# Antibody mutations against an RNA polymerase sigma factor 70 region 4 protein

The target is the RNA polymerase sigma factor 70 region 4 type 2 domain-containing protein from Arcobacteraceae.

Target sequence: MNFTNSIQKHITKLVGTLKSEEELQEVLKRKFTRKEYKTFIAFEEGKSIDEIKSIVRDDEETIQKHYQTAIKKLNQELFKRELIALSFE

Starting antibody Fv, numbered sequentially along each chain: VH: QVQLVQSGAEVKKPGASVKVSCKGSGYLFYLENIHWVRQAPGQRLEWIGEILVILGTAKYNQKFKGRVTLTVDISASTAYMELSSLRSEDTAVYYCARPPSITSTYGELGIWGQGTLVTVSS VL: DVVMTQSPLSLPVTPGEPASISCRSSQSLLNSNGNTYLNWYLQKPGQSPQLLIYGVSNRASGVPDRFSGSGSGTDFTLKISRVEAEDVGVYYCMQAGQLPSTFGQGTKVEIK

Here is the predicted structure of the unmutated complex.
């Protein structure tokens, strides 16, 4: 999985440079709930809805809510600050 | 700047179909589901259904079962409501709406389209 | 379906005076998660509905503090402490706890 690509495609406005792949994964694990994280990863890896339901153990509507909530968090200004590497300017 | 903008008024004959569009702007369209609500002249608001925008699946008021289809085109940031087998009782203003914010938890609808008048007359 | 019943259906008011609108549901709107799924809207003449109150008593963004909501279970009240000319329109309560979401009949508030 490419965390940089998966995160960037869901952000409407991003200023600065994203952290490394390992650091981005760490931020997501810390800031997402366990179900939000599992759901986000599964959707981003292209898994089917039936596979995601089995992984997360929730129904289709709840799975969509987890994914929407994860993406909403990515667009929060405080969350974005956690994703950005230190600026040199 | 978050807006929902609907297609224009329609005049239809009984038995026809109508398709109303609802274009979202100012936000990532798939972040919020779209609800449809109608209001016949002098009547209360009536919930039609909700489209789950990411999955493209819908929940419907059973009153409209078999006559209403909710769809979405995420690339166009547009939701659609199609109502078939129109009757004079379907004359109403049709609204699309979404929750006001990321923190909405009570099923509240805070951002509404301008409404689309559908008139069904013989 | 959950039936929502408002009273009064017509409420003529004098500017500066209080107004009170009742909404009753045919079933409790208290969910097992502790939330009560009751919202209030105002539809001004010629406009789309606008959210006033959500979750019984929380004012939506930009709603003046003269609007307040209260109640529990099946009985709810919207109060306007001092009615202003801009408050005219039809007020609706809505339950969102069970599908289909349902609305009250509306209460038309107008200046007498």
């Amino acid at each position: 999985m490419n965390f940089t690509n998966s995160i960037q495609k869901h952000i409407t406005k991003l200023v600065g440079t994203l952290k490394s792949e390992e650091e981005l994964q760490e931020v997501l694990k810390r800031k997402f709930t366990r179900k939000e994280y599992k759901t986000f990863i599964a959707f981003e890896e292209g898994k089917s809805i039936d596979e995601i339901k089995s992984i997360v153990r929730d129904d289709e509507e709840t799975i969509q809510k987890h994914y929407q909530t994860a993406i909403k968090k990515l667009n929060q200004e405080l969350f974005k600050r956690e994703l950005i590497a230190l600026s040199f300017e | 700047q978050v807006q929902l903008v609907q297609s224009g008024a329609e005049v239809k004959k009984p038995g026809a179909s109508v398709k109303v569009s609802c274009k979202g702007s100012g936000y990532l369209f798939y972040l919020e589901n779209i609800h449809w609500v109608r209001q016949a002249p002098g009547q209360r608001l009536e919930w039609i259904g909700e489209i789950l925008v990411i999955l493209g699946t819908a929940k419907y008021n059973q009153k409209f079962k078999g006559r209403v289809t909710l769809t979405v085109d995420i690339s166009a940031s547009t939701a659609y409501m199609e109502l078939s087998s129109l009757r004079s009782e379907d004359t109403a203003v049709y609204y699309c709406a979404r929750p006001p914010s990321i923190t909405s938890t009570y099923g509240e609808l805070g951002i509404w389209g301008q409404g689309t008048l559908v008139t069904v007359s013989s | 379906d959950v039936v929502m019943t408002q009273s009064p259906l017509s409420l003529p008011v004098t500017p500066g005076e209080p107004a009170s609108i009742s909404c009753r549901s045919s079933q409790s709107l208290l969910n097992s998660n502790g939330n009560t799924y009751l919202n209030w809207y105002l539809q001004k003449p010629g406009q789309s509905p606008q959210l006033l109150i959500y979750g019984v008593s929380n004012r939506a963004s930009g709603v003046p503090d003269r609007f307040s909501g209260s109640g529990s279970g099946t009985d709810f009240t919207l109060k306007i402490s001092r009615v202003e000319a801009e408050d005219v329109g039809v007020y609706y309560c809505m339950q969102a706890g069970q599908l289909p979401s349902t609305f009250g009949q509306g209460t038309k508030v107008e200046i007498k």

Every effect described here comes from how a structure prediction rates the interface, so structures and outcomes alike are computed rather than measured.

## 1. VH L31D

Q: What does VH L31D, in CDR-H1, do to the starting design?

A: It is predicted to be very harmful. VH L31 rests against target I71 and K72 on a helix, whereas the mutant cannot be placed with confidence. Although the target lysine offers an opposite charge, burying a carboxylate beside an isoleucine probably costs too much.

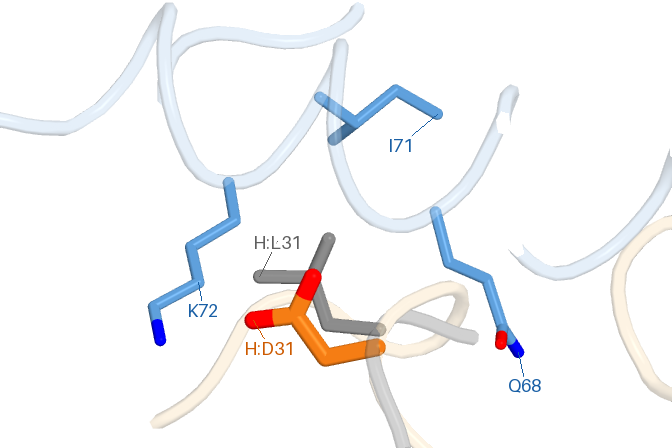
VH L31D, with the old side chain in gray, the new one in orange, and target Q68, I71 and K72 in blue. Each close-up shows one of several predicted models, with close polar atoms joined by dashes; the description keeps to bonds found in a majority of the models.

## 2. VH L52N

Q: How does VH L52N, in CDR-H2, compare with the start?

A: It scores below the start. The leucine lies against target E61 and Q64, and the asparagine mutant has no reliable pose. Even polar residues have carbon-rich stems, which leucine may cover better than an amide does.

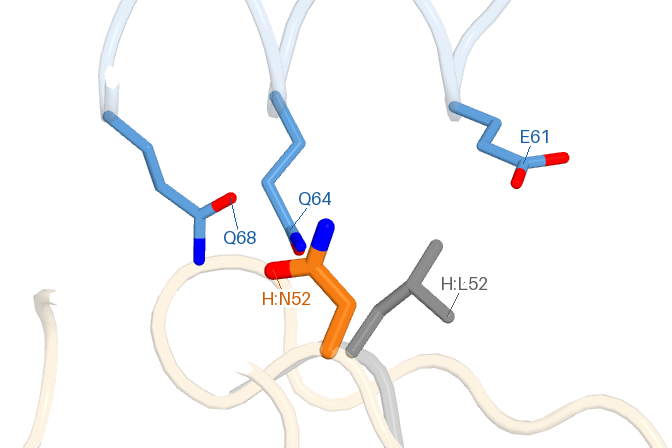
VH L52N laid onto the earlier design's pose, with target E61, Q64 and Q68.

## 3. VH I102Q

Q: What follows from VH I102Q, in CDR-H3?

A: The calculation favors it, and this mutant becomes the running best. Both side chains lean on target K72, so the contacts do not explain the gain. Glutamine may simply suit the charged surroundings better.

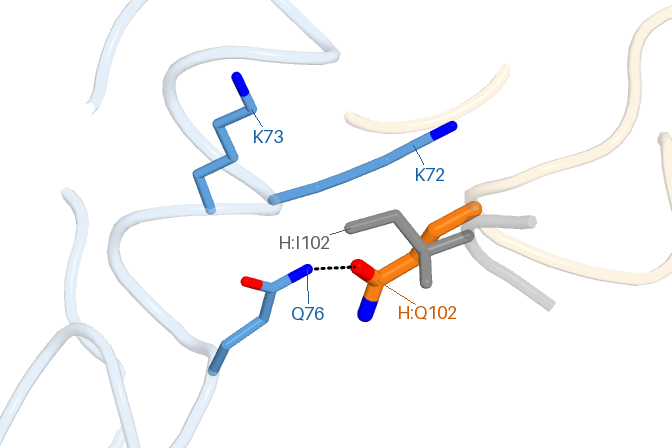
VH I102Q with target K72, K73 and Q76.

## 4. VH V53L

Q: VH V53L adds one carbon to a CDR-H2 side chain. What is the effect?

A: It is predicted to be harmful, so valine stays. VH V53 only grazes target Q64, yet the mutant's placement becomes uncertain. Direct contacts explain little here, and the larger side chain may instead disturb the loop.

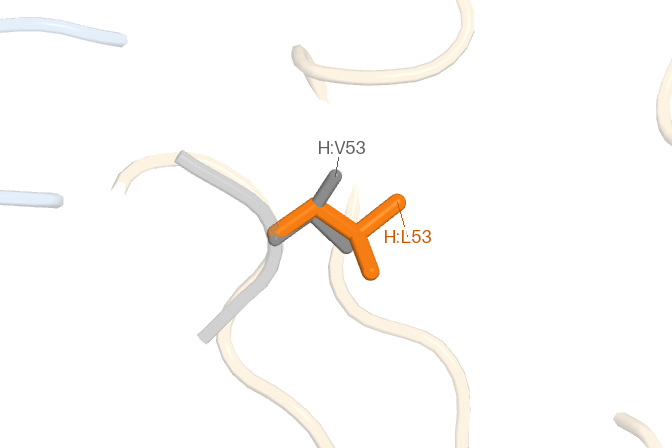
VH V53L, with no target residue close enough to be drawn.

## 5. VH L28F

Q: How does VH L28F, in CDR-H1, fare?

A: It scores below the running best. Leucine touches T12 in a target loop, while phenylalanine spreads across target H10, I11 and T12. Touching more residues need not mean a better fit, and the ring may be awkward to accommodate.

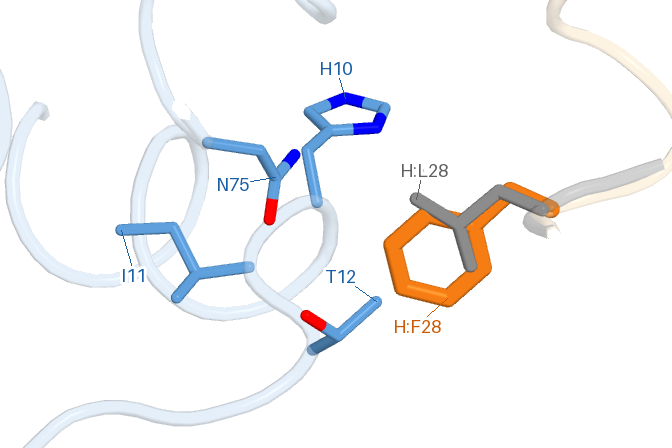
VH L28F with target H10, I11, T12 and N75.

## 6. VH L31D

Q: What does VH L31D do now that VH Q102 is present?

A: It is again strongly disfavored by the calculation. The leucine that met target I71 and K72 is gone, and no dependable pose emerges. The CDR-H3 mutation does not appear to offset the cost of aspartate here.

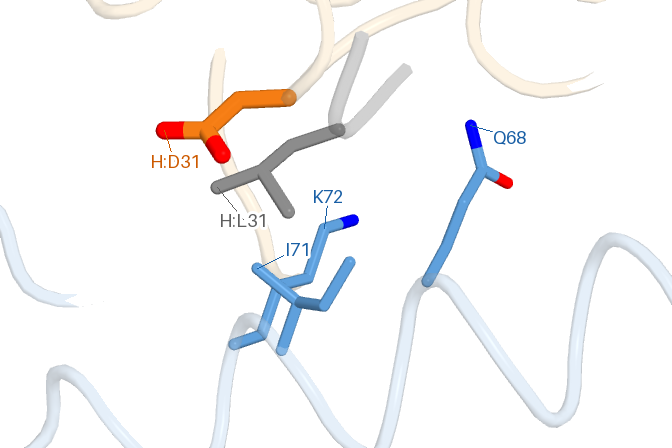
VH L31D with target Q68, I71 and K72.

## 7. VH S104D

Q: What comes of adding a negative charge to CDR-H3 with VH S104D?

A: It is predicted to be harmless but brings no gain, so it is not kept. Serine only brushes target K65, and aspartate forms a salt bridge with it. Meanwhile VH K59 loses its packing against target E61. That loss, or the cost of stripping water from the charges, may cancel the benefit.

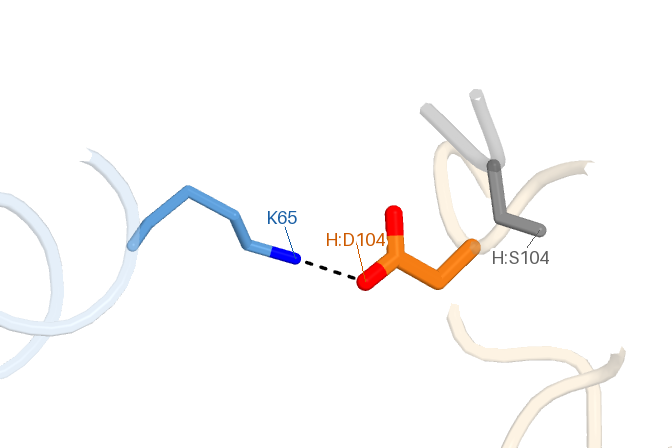
VH S104D with target K65.

## 8. VH N33I

Q: Where does VH N33I, in CDR-H1, rank?

A: It scores far below the running best. Asparagine hydrogen-bonds to target Q64 and Q68, one helical turn apart. An isoleucine side chain can make neither bond, which probably explains why the mutant cannot be positioned reliably.

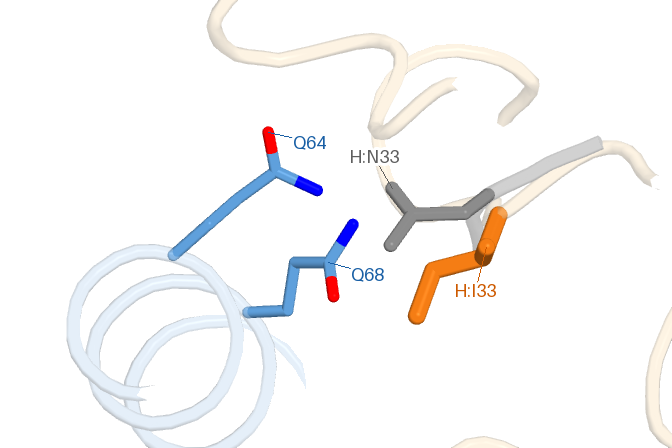
VH N33I laid onto the earlier design's pose, with target Q64 and Q68.

## 9. VH T57R

Q: How does the calculation judge VH T57R, in CDR-H2?

A: The mutation is predicted to be helpful and joins VH I102Q in the running best. Threonine hydrogen-bonds to target E60, while arginine both lies against that glutamate and forms a salt bridge with it. Its reach and complementary charge plausibly account for the gain.

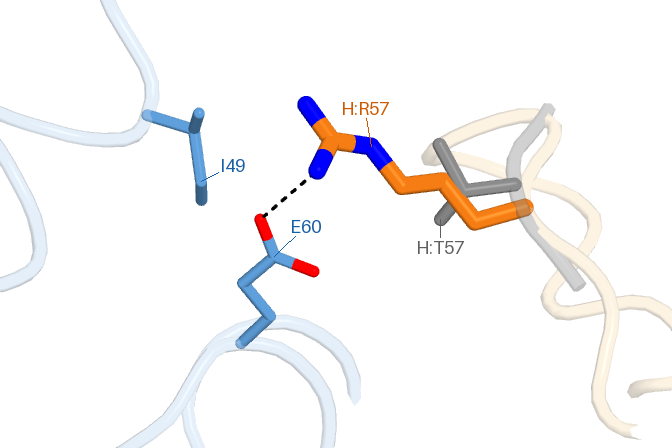
VH T57R with target I49 and E60.

## 10. VH L55H

Q: What happens with VH L55H, also in CDR-H2?

A: The calculation strongly disfavors it. Leucine nestles among target F43, I49, E60 and Q64, with a backbone hydrogen bond to the last of these. The mutant has no trustworthy pose, and its polar ring is probably a poor match for the hydrophobic patch at target F43 and I49.

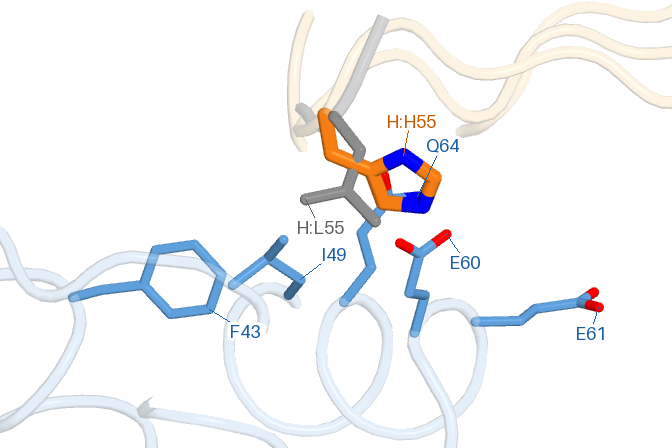
VH L55H laid onto the earlier design's pose, with target F43, I49, E60, E61 and Q64.

## 11. VH L55P

Q: How does a nonpolar replacement, VH L55P, compare with the running best?

A: It also scores far below, so leucine stays. The model again fails to settle on a placement. Proline likely cannot reach target F43 and I49 as leucine does, and its rigid ring may disturb the backbone hydrogen bond to target Q64.

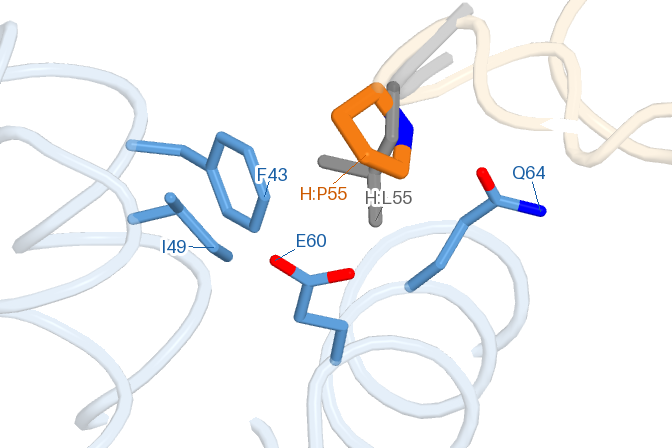
VH L55P laid onto the earlier design's pose, with target F43, I49, E60 and Q64.

## 12. VH L31T

Q: What is the effect of VH L31T, in CDR-H1?

A: It scores above the running best and is carried forward. In the preceding design, leucine contacts target Q68, I71 and K72, with a backbone hydrogen bond to Q68. Threonine retains only the packing against target I71 and K72, while VH S104 gains a backbone hydrogen bond to target K65. A smaller, uncharged side chain may let the loops settle more comfortably on the helix.

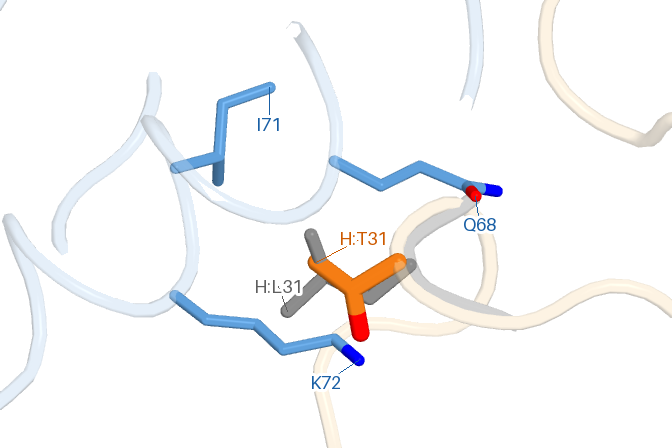
VH L31T with target Q68, I71 and K72.

## 13. VH L52F

Q: What does an aromatic ring do in CDR-H2, as VH L52F?

A: It is predicted to be harmful. Leucine now touches only target E61, and phenylalanine adds target Q64. VH E50 also ceases to sit near the like charge of target E61. However, target F43 trades its contact with VH L55 for one with VH I54, and VH S104 loses its backbone hydrogen bond to target K65. The bulkier side chain seems to shift the interface at a net cost.

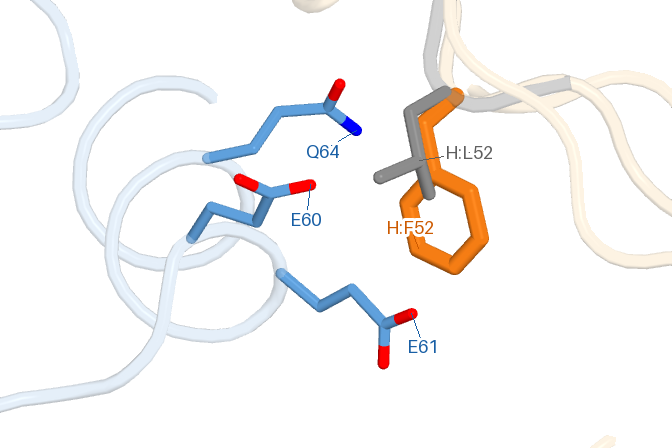
VH L52F with target E60, E61 and Q64.

## 14. VH E32Y

Q: How does VH E32Y, in CDR-H1, turn out?

A: It is heavily disfavored by the calculation. Glutamate lies against target K72 and forms a salt bridge with it, whereas the mutant's pose is uncertain. Neutral tyrosine cannot replace that charge pairing, which is the likely cause.

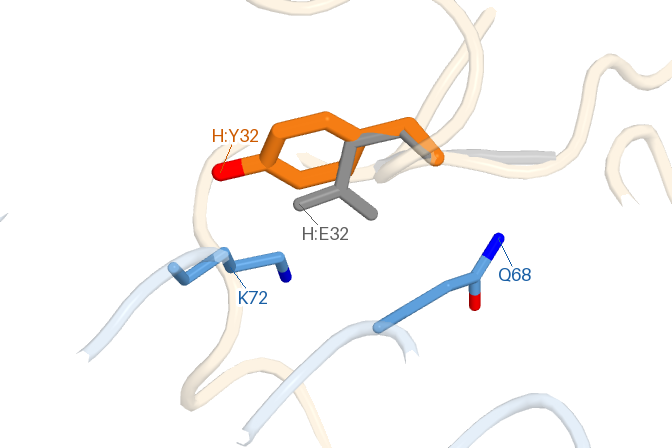
VH E32Y laid onto the earlier design's pose, with target Q68 and K72.

## 15. VH L28S

Q: What results from a small polar side chain in CDR-H1, as VH L28S?

A: The mutant scores far below the running best. Serine swaps leucine's packing against target T12 for a hydrogen bond to it. A bond that water could equally supply may be poor compensation for the lost nonpolar contact.

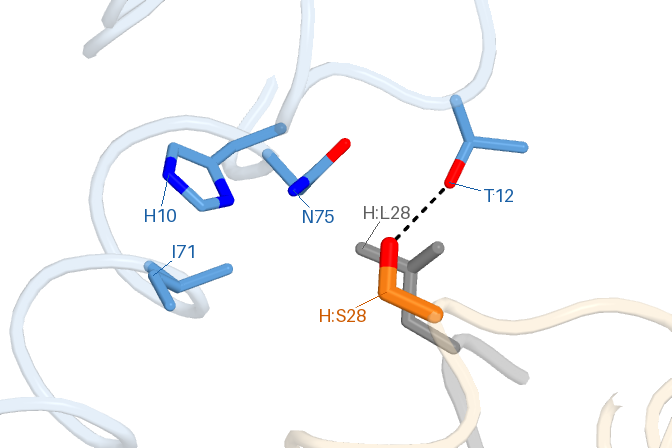
VH L28S with target H10, T12, I71 and N75.

## 16. VH S104Y

Q: Where does VH S104Y, in CDR-H3, stand?

A: It scores about level with the running best, which keeps its serine. Both residues make a backbone hydrogen bond to target K65, a contact that appears indifferent to the side chain.

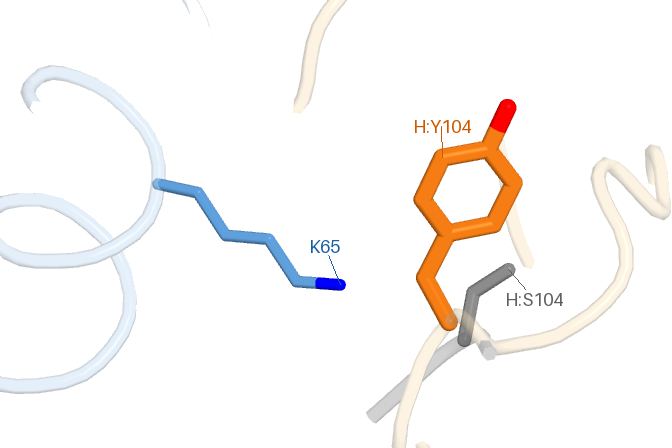
VH S104Y with target K65.

## The resulting design

The overall best carries VH L31T, T57R and I102Q, with VL unchanged. It scores far above the start, and its interface is predicted with confidence.

Final sequence: VH: QVQLVQSGAEVKKPGASVKVSCKGSGYLFYTENIHWVRQAPGQRLEWIGEILVILGRAKYNQKFKGRVTLTVDISASTAYMELSSLRSEDTAVYYCARPPSQTSTYGELGIWGQGTLVTVSS VL: DVVMTQSPLSLPVTPGEPASISCRSSQSLLNSNGNTYLNWYLQKPGQSPQLLIYGVSNRASGVPDRFSGSGSGTDFTLKISRVEAEDVGVYYCMQAGQLPSTFGQGTKVEIK

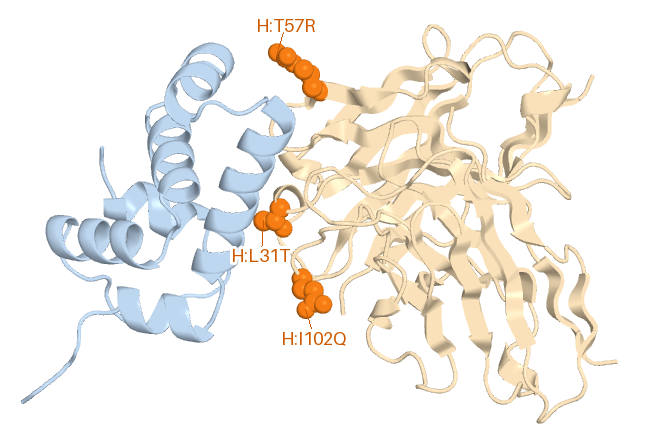
The whole final complex, with the target in pale blue, the binder in pale orange and the side chains that differ from the start as orange spheres.

## What this target wants from a binder

The predictions favor an interface carried by CDR-H1 and CDR-H2, mostly against target helices. Leucine is the preferred side chain among those tried at VH 55, on target F43 and I49, at VH 52, on target E61, and at VH 28, on target T12. VH 31 does best with small, neutral threonine against target I71 and K72. VH Y30 meets target H10, Q68 and I71, and VH I54 meets target Q64, Y67 and Q68, though neither is tested by mutation.

Around this packing, the calculation favors matched polar partners: VH N33 for target Q64 and Q68, acidic VH E32 for target K72, and basic VH R57 for target E60. The untested VH K59 adds a salt bridge to target E61. In CDR-H3, glutamine is preferred to isoleucine at VH 102, while VH 104 accepts serine, aspartate or tyrosine about equally.

The predictions argue most strongly against aspartate at VH 31, histidine or proline at VH 55, serine at VH 28, and giving up the polar pairings of VH E32 and N33. They also disfavor added bulk at VH 28, 52 and 53, and asparagine at VH 52. An extra contact does not by itself improve a design's predicted standing, so each should be weighed against what changes elsewhere in the interface.